The surface that this binder covers is a sheet of strands with exposed aromatic and methionine side chains, bordered by a charged loop and a largely nonpolar C-terminal tail. It belongs to a DUF4936 domain-containing protein from Cupriavidus, and the binder is a helical miniprotein of 90 residues.

Target sequence: MSDHVFVYFRVPEALATEALPHWHRWMETVAEATGIGGTLMRRPETRAGVQTWMECYADVPPAFDATLAGLWRQSGLDQWVDGERQVEHFIDLDML

Starting binder: MSEEEKFVKKVNWQFAYHLLWNQNLVRAREEGPPYESEEEVKEDARLLKERAAKTFDELIEEGKKIGEKMKKVAEKAKNLMNEKIDDFLN

Predicted starting complex, target first:
């Protein structure tokens, strides 16, 4: 059984190009602190001038969510986010 | 990790990924932004269903190359995903 963490939020399209390198550095910071390298992606559709971005973390350890939250609070990246940042924790289903 | 175990993890990852995008639409419909109408939400749900179907069809073909059991794992995931998105659309 593996645990995964997904984080999604809105980014104003006008800010997305400027925000992207900050997210690359953010995810490097998360990887350095946790050993978990993530991927960053977005929904292809843009609505009302915003993009929806998602950070994806696979096979996370038990303390990952708390560490991620602590790092996020120190990041200053909430300035780029329109609305709320949602953190969702998933466990693999037994599909066999 | 065996080839089958790697494949099942890949299928589970894709299922969680598409389920998360569906949940994002569920929240957006209830909260409003960035969507201004139910029609916009339903259009994005339809596009999600189309992309998910393509992804799981590719996984079904990949599973066939491993064996019948892995093909069925991918088919099960596709059917579950369709049910989730259809529940949202209807």
């Amino acid at each position: 059984m593996s645990d995964h963490v997904f984080v999604y939020f809105r980014v104003p399209e006008a800010l997305a190009t400027e925000a992207l390198p900050h997210w690359h550095r953010w995810m490097e910071t998360v990887a350095e602190a946790t050993g978990i390298g993530g991927t960053l992606m977005r929904r292809p559709e843009t609505r009302a001038g915003v993009q929806t971005w998602m950070e994806c973390y696979a096979d996370v350890p038990p303390a990952f969510d708390a560490t991620l939250a602590g790092l996020w609070r120190q990041s200053g990246l909430d300035q780029w986010v329109d609305g709320e940042r949602q953190v969702e924790h998933f466990i693999d289903l037994d599909m066999l | 990790m065996s080839e089958e175990e790697k494949f099942v993890k890949k299928v589970n990852w894709q299922f969680a990924y598409h389920l998360l995008w569906n949940q994002n639409l569920v929240r957006a419909r209830e909260e409003g932004p960035p969507y201004e109408s139910e029609e916009e939400v339903k259009e994005d749900a339809r596009l999600l269903k189309e992309r998910a179907a393509k992804t799981f069809d590719e996984l079904i073909e990949e599973g066939k190359k491993i064996g019948e059991k892995m093909k069925k794992v991918a088919e099960k995931a596709k059917n579950l995903m369709n049910e989730k998105i259809d529940d949202f659309l209807n």

Binder helix 1 lies across the sheet, over target F6, Y8, M54 and F90. The following loop and helix 2 meet target R10 and the charged stretch from R43 to R47, while helix 3 rests against target M95. Computation, not experiment, supplies every structure here and every verdict on whether binding rises, falls or holds. Each candidate adds one mutation to the running best, initially the starting binder, and only predicted improvements are carried forward.

The first candidate, E43K, is predicted to leave binding unchanged. In helix 2, glutamate and lysine alike only graze target R47, which may be why reversing the charge matters so little.

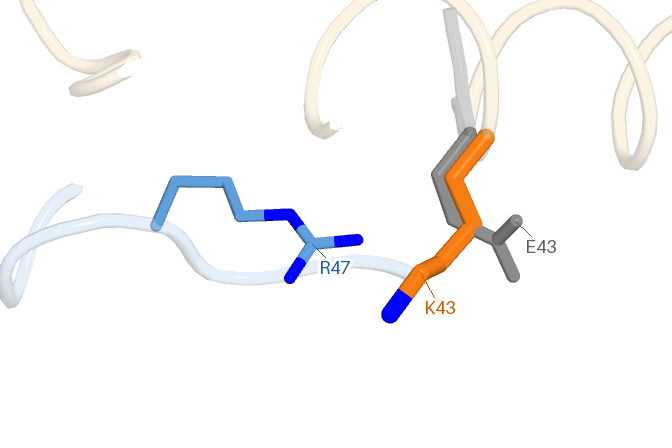
E43K beside target R47, with the old side chain gray, the new one orange and the target's residues blue. These views use one predicted model apiece and draw its polar contacts as dashes; a bond that most other predictions lack is treated as absent in the text.

D44V, also in helix 2, is predicted to weaken binding. The aspartate rests against target E45 and forms a salt bridge with target R47, whereas valine merely brushes target R43. Losing the charge pair probably contributes, as may the lost hydrogen bond from binder N24 to target R43.

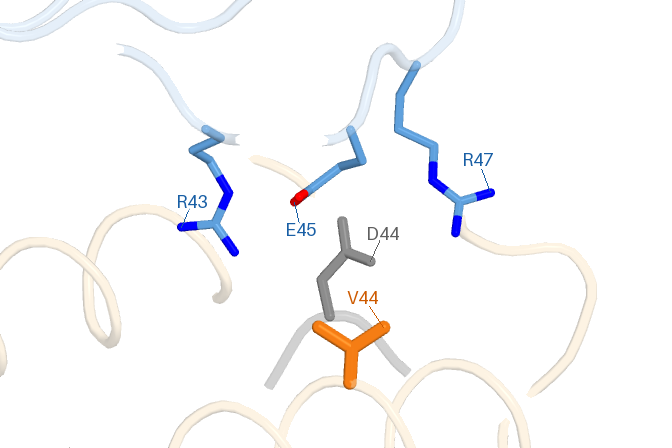
D44V with target R43, E45 and R47.

N24Q, in helix 1, is predicted to strengthen binding greatly. Glutamine keeps the asparagine's contact with target Y8 and hydrogen bond to target R43, and also reaches target T52. Its extra methylene seems to seat the same amide more snugly against the sheet. This candidate becomes the running best.

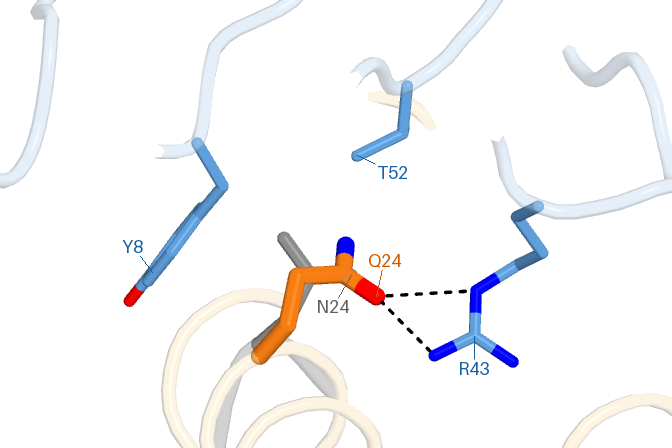
N24Q among target Y8, R43 and T52.

With Y17K, the design is expected to be a stronger binder. The helix 1 tyrosine touches target M41 and C56; lysine touches target M41 and F6, and binder F15 gains contact with target F90. Lysine forms no salt bridge, so the benefit may come from its flexible hydrocarbon stem fitting this nonpolar patch. Y17K joins N24Q in the running best.

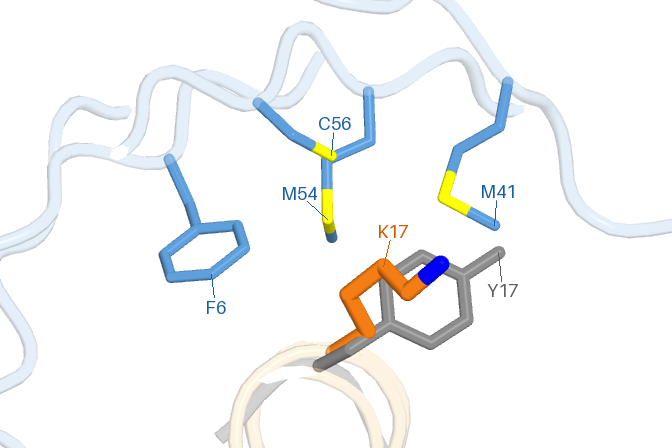
Y17K with target F6, M41, M54 and C56.

P33D, in the loop after helix 1, is predicted to impair binding. Proline leans on target R10, and aspartate turns that contact into a salt bridge. However, neighboring binder P34 loses its hold on target R10 and R47, suggesting that the loop rearranges at a cost the new charge pair does not repay.

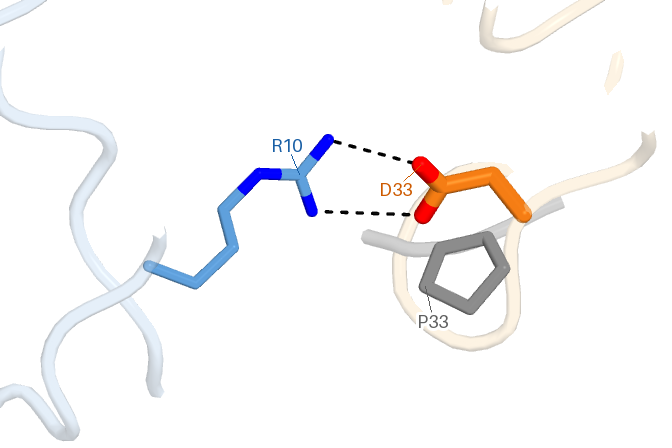
P33D next to target R10.

L20F makes the design far less likely to bind, by the model. The helix 1 leucine sits among target F6, M54, E88 and F90, and with phenylalanine the binder cannot be placed reliably. A rigid ring may be too bulky here, although there are no dependable new contacts to confirm it.

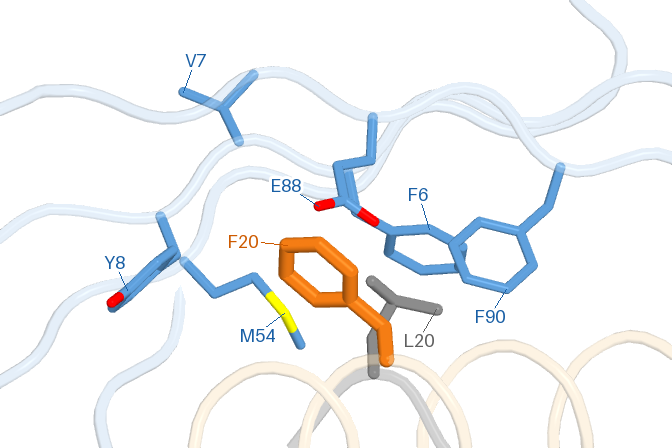
L20F with target F6, Y8, M54, E88 and F90.

W13Y is predicted to diminish binding sharply. In the running best, this helix 1 tryptophan spans target H4, F6, C56 and A58. Tyrosine loses C56 while keeping the others, and binder F15 comes away from target F90 and L93. The smaller, more polar ring apparently cannot replace the broad indole.

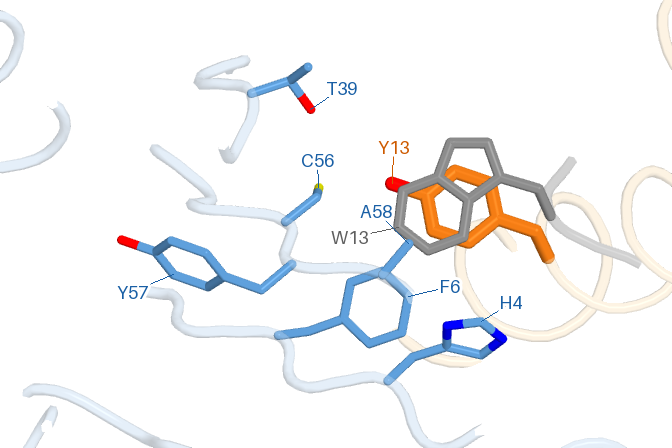
W13Y against target H4, F6, C56 and A58.

For L20Q, predicted binding stays about level. Glutamine retains the leucine's contacts with target F6, M54 and F90 and makes a hydrogen bond to target E88, while binder F15 and A16 lose touch with target F90. The gains and losses plausibly cancel, and leucine stays in the running best.

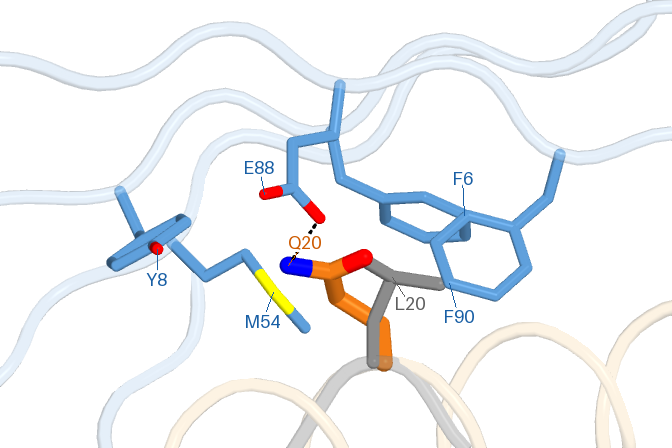
L20Q among target F6, M54, E88 and F90.

The Q24E candidate is expected to be a weaker binder. Glutamate still lies against target Y8 and T52, and exchanges the hydrogen bond to target R43 for salt bridges with target R10 and R43. That looks attractive, but partly burying a charge means stripping away its water. This cost, or binder P33 losing contact with target R10, may explain the preference for the neutral amide.

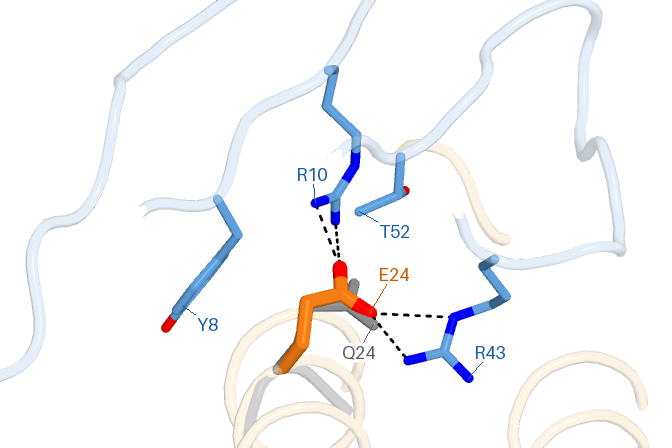
Q24E with target Y8, R10, R43 and T52.

D44E is predicted to weaken binding severely. Like aspartate, glutamate pairs with target R47 and sits near the negative target E45, and it adds a salt bridge to target R43. These contacts do not explain the drop. One possibility is that the longer side chain nudges the binder, since its F15 and A16 both leave target F90.

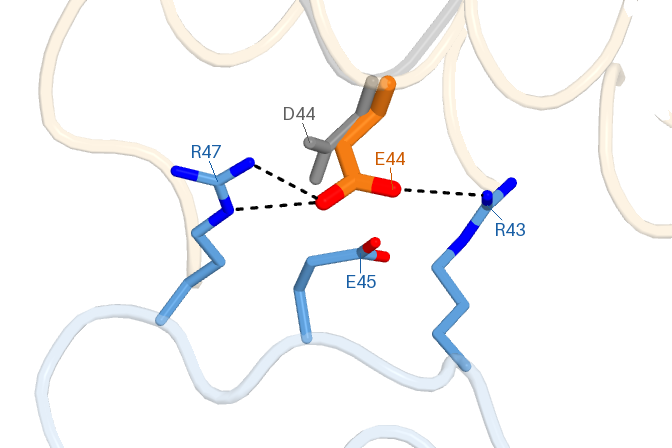
D44E beside target R43, E45 and R47.

R51D, farther along helix 2, is predicted to impair binding greatly. Arginine lies against target P44 and forms a salt bridge with target E45; the aspartate version yields no trustworthy arrangement of the complex. A short acid presumably gives up that reach and replaces attraction to E45 with repulsion.

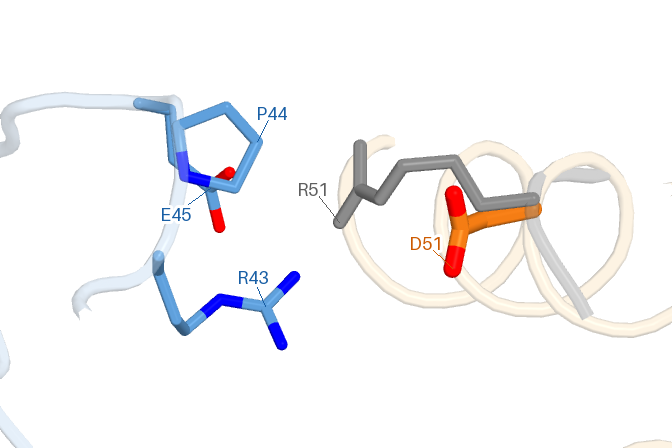
R51D with target R43, P44 and E45.

With W13E, the model finds binding much less likely. The tryptophan's contacts with target H4, F6, C56 and A58 give way to an uncertain placement of the whole binder. A small, charged side chain is probably a poor cover for this largely nonpolar patch.

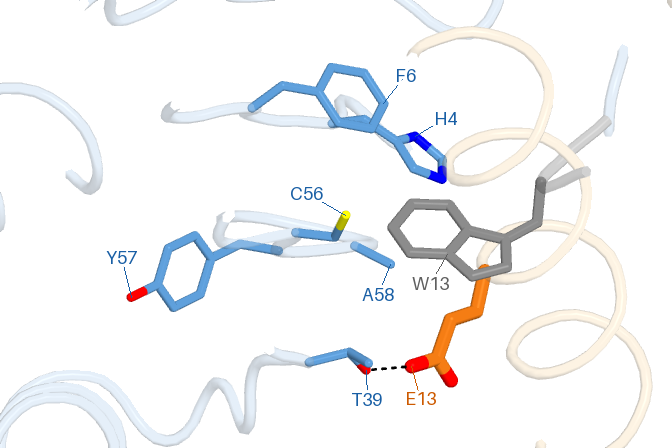
W13E with target H4, F6, C56 and A58.

W13L is expected to give a far weaker binder. Leucine is nonpolar, yet it only skims target H4, F6, C56 and A58, where tryptophan makes firm contact. Taken together, the replacements at position 13 suggest that the site needs a large, flat surface as well as hydrophobicity.

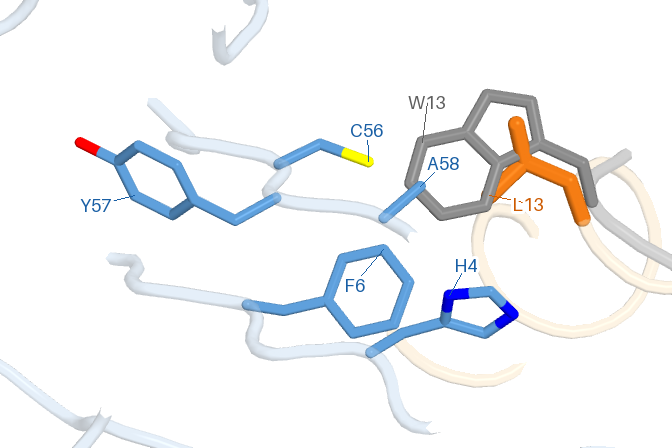
W13L near target H4, F6, C56 and A58.

E36R, in the loop before helix 2, is predicted to diminish binding substantially. Glutamate touches target A48, whereas arginine finds no lasting partner. So small a lost contact hardly accounts for the result, but the loop faces target R10 and R47, which may repel an added positive charge.

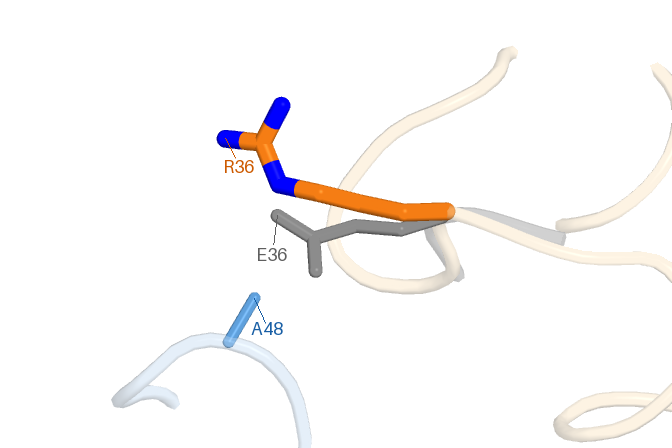
E36R and target A48.

L20A is predicted to boost binding. Alanine keeps the contacts with target F6 and M54 and gives up those with target E88 and F90. Meanwhile, binder Q23 reaches target E88, and the backbone of binder P33 gains a hydrogen bond to target R10. With phenylalanine much worse and glutamine about equal to leucine, the likely lesson is that a small residue lets helix 1 settle better. L20A is carried forward with N24Q and Y17K.

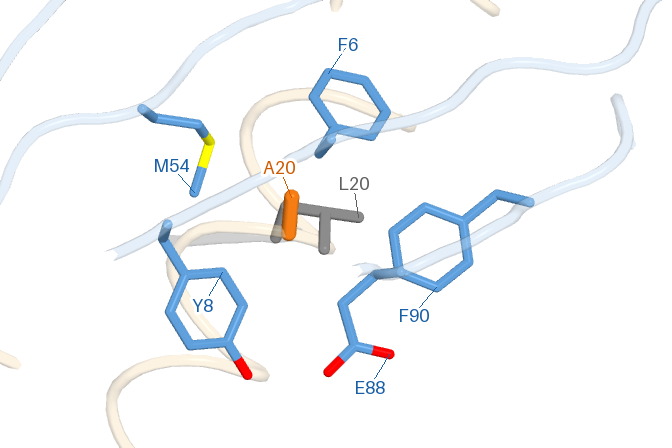
L20A among target F6, M54, E88 and F90.

P33L has little predicted effect on binding and is not kept. Leucine loses the proline's hold on target R10, and binder P34 also lifts away. Binder E31 and Y35 engage R10 instead, so the loop appears to compensate.

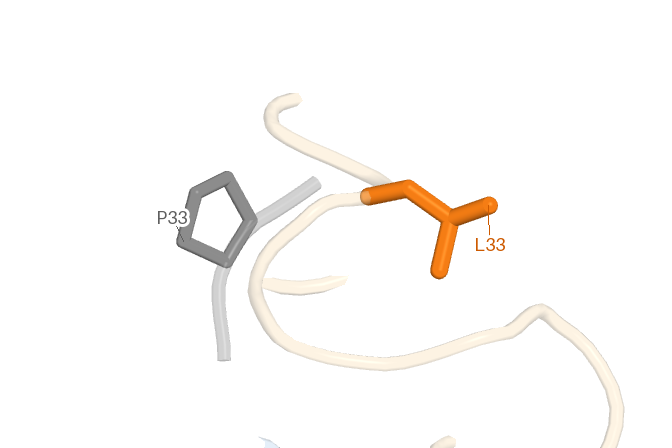
P33L, with the old binder superimposed on the new pose and no target residue near enough to draw.

The R27W candidate is expected to bind about as well as the running best. Late in helix 1, arginine makes hydrogen bonds to target Y8 and Q86 and a salt bridge to target E88. Tryptophan loses these bonds but still lies against Y8 and Q86, where its broad ring may make up the difference. Arginine is retained.

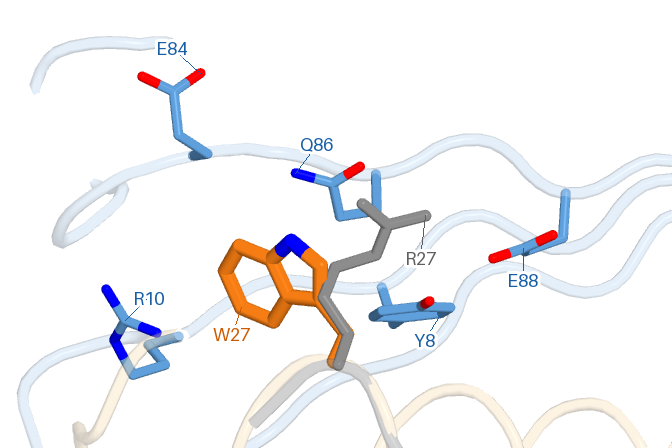
R27W with target Y8, Q86 and E88.

K69L, in helix 3, is predicted neither to improve nor to impair binding, and is set aside. Leucine settles against target L96, which lysine scarcely reaches, but binder V8 loses its own contact with L96. One nonpolar contact seems simply to replace another.

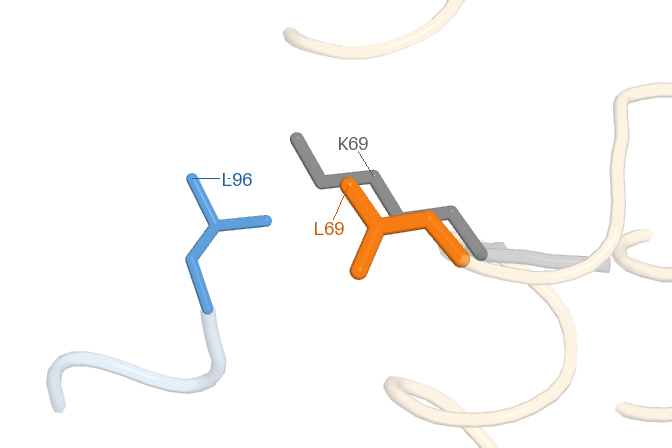
K69L beside target L96.

P33Q leaves predicted binding much the same. Glutamine touches target R10 without the proline's backbone hydrogen bond, while binder E31 gains a salt bridge to target R10 and a hydrogen bond to target Q86. The exchange appears even, and proline stays.

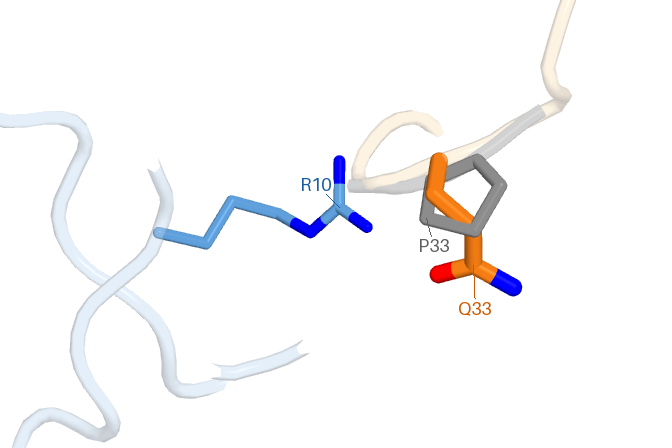
P33Q next to target R10.

The best design overall is Y17K/L20A/N24Q. It is expected to be a far stronger binder than the starting design, and its interface is modelled with confidence.

Final binder: MSEEEKFVKKVNWQFAKHLAWNQQLVRAREEGPPYESEEEVKEDARLLKERAAKTFDELIEEGKKIGEKMKKVAEKAKNLMNEKIDDFLN

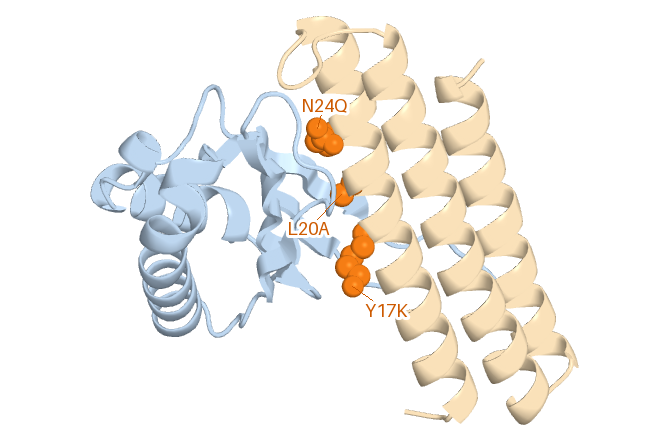
The final complex, with the target pale blue, the binder pale orange and the side chains of Y17K/L20A/N24Q as orange spheres.

Against this target, the predictions favor a helix 1 whose side chains match the space over the sheet. That means tryptophan at binder position 13 to cover target H4, F6, C56 and A58, lysine over tyrosine at 17, a small alanine at 20 against target F6 and M54, and a neutral glutamine at 24 to reach target Y8, R43 and T52. Along the target's charged loop, they favor keeping binder E36 beside target A48, the short binder D44 paired with target R47, and binder R51 paired with target E45.

Binder positions 27, 43 and 69 tolerate the replacements tried, and position 33 accepts leucine or glutamine. The predictions argue against shrinking the binder's residue 13, placing a bulky ring at 20, putting an acid at 24 or 33, using valine or glutamate at 44, and reversing the charge at 36 or 51. On this surface they favor a good fit over an extra salt bridge.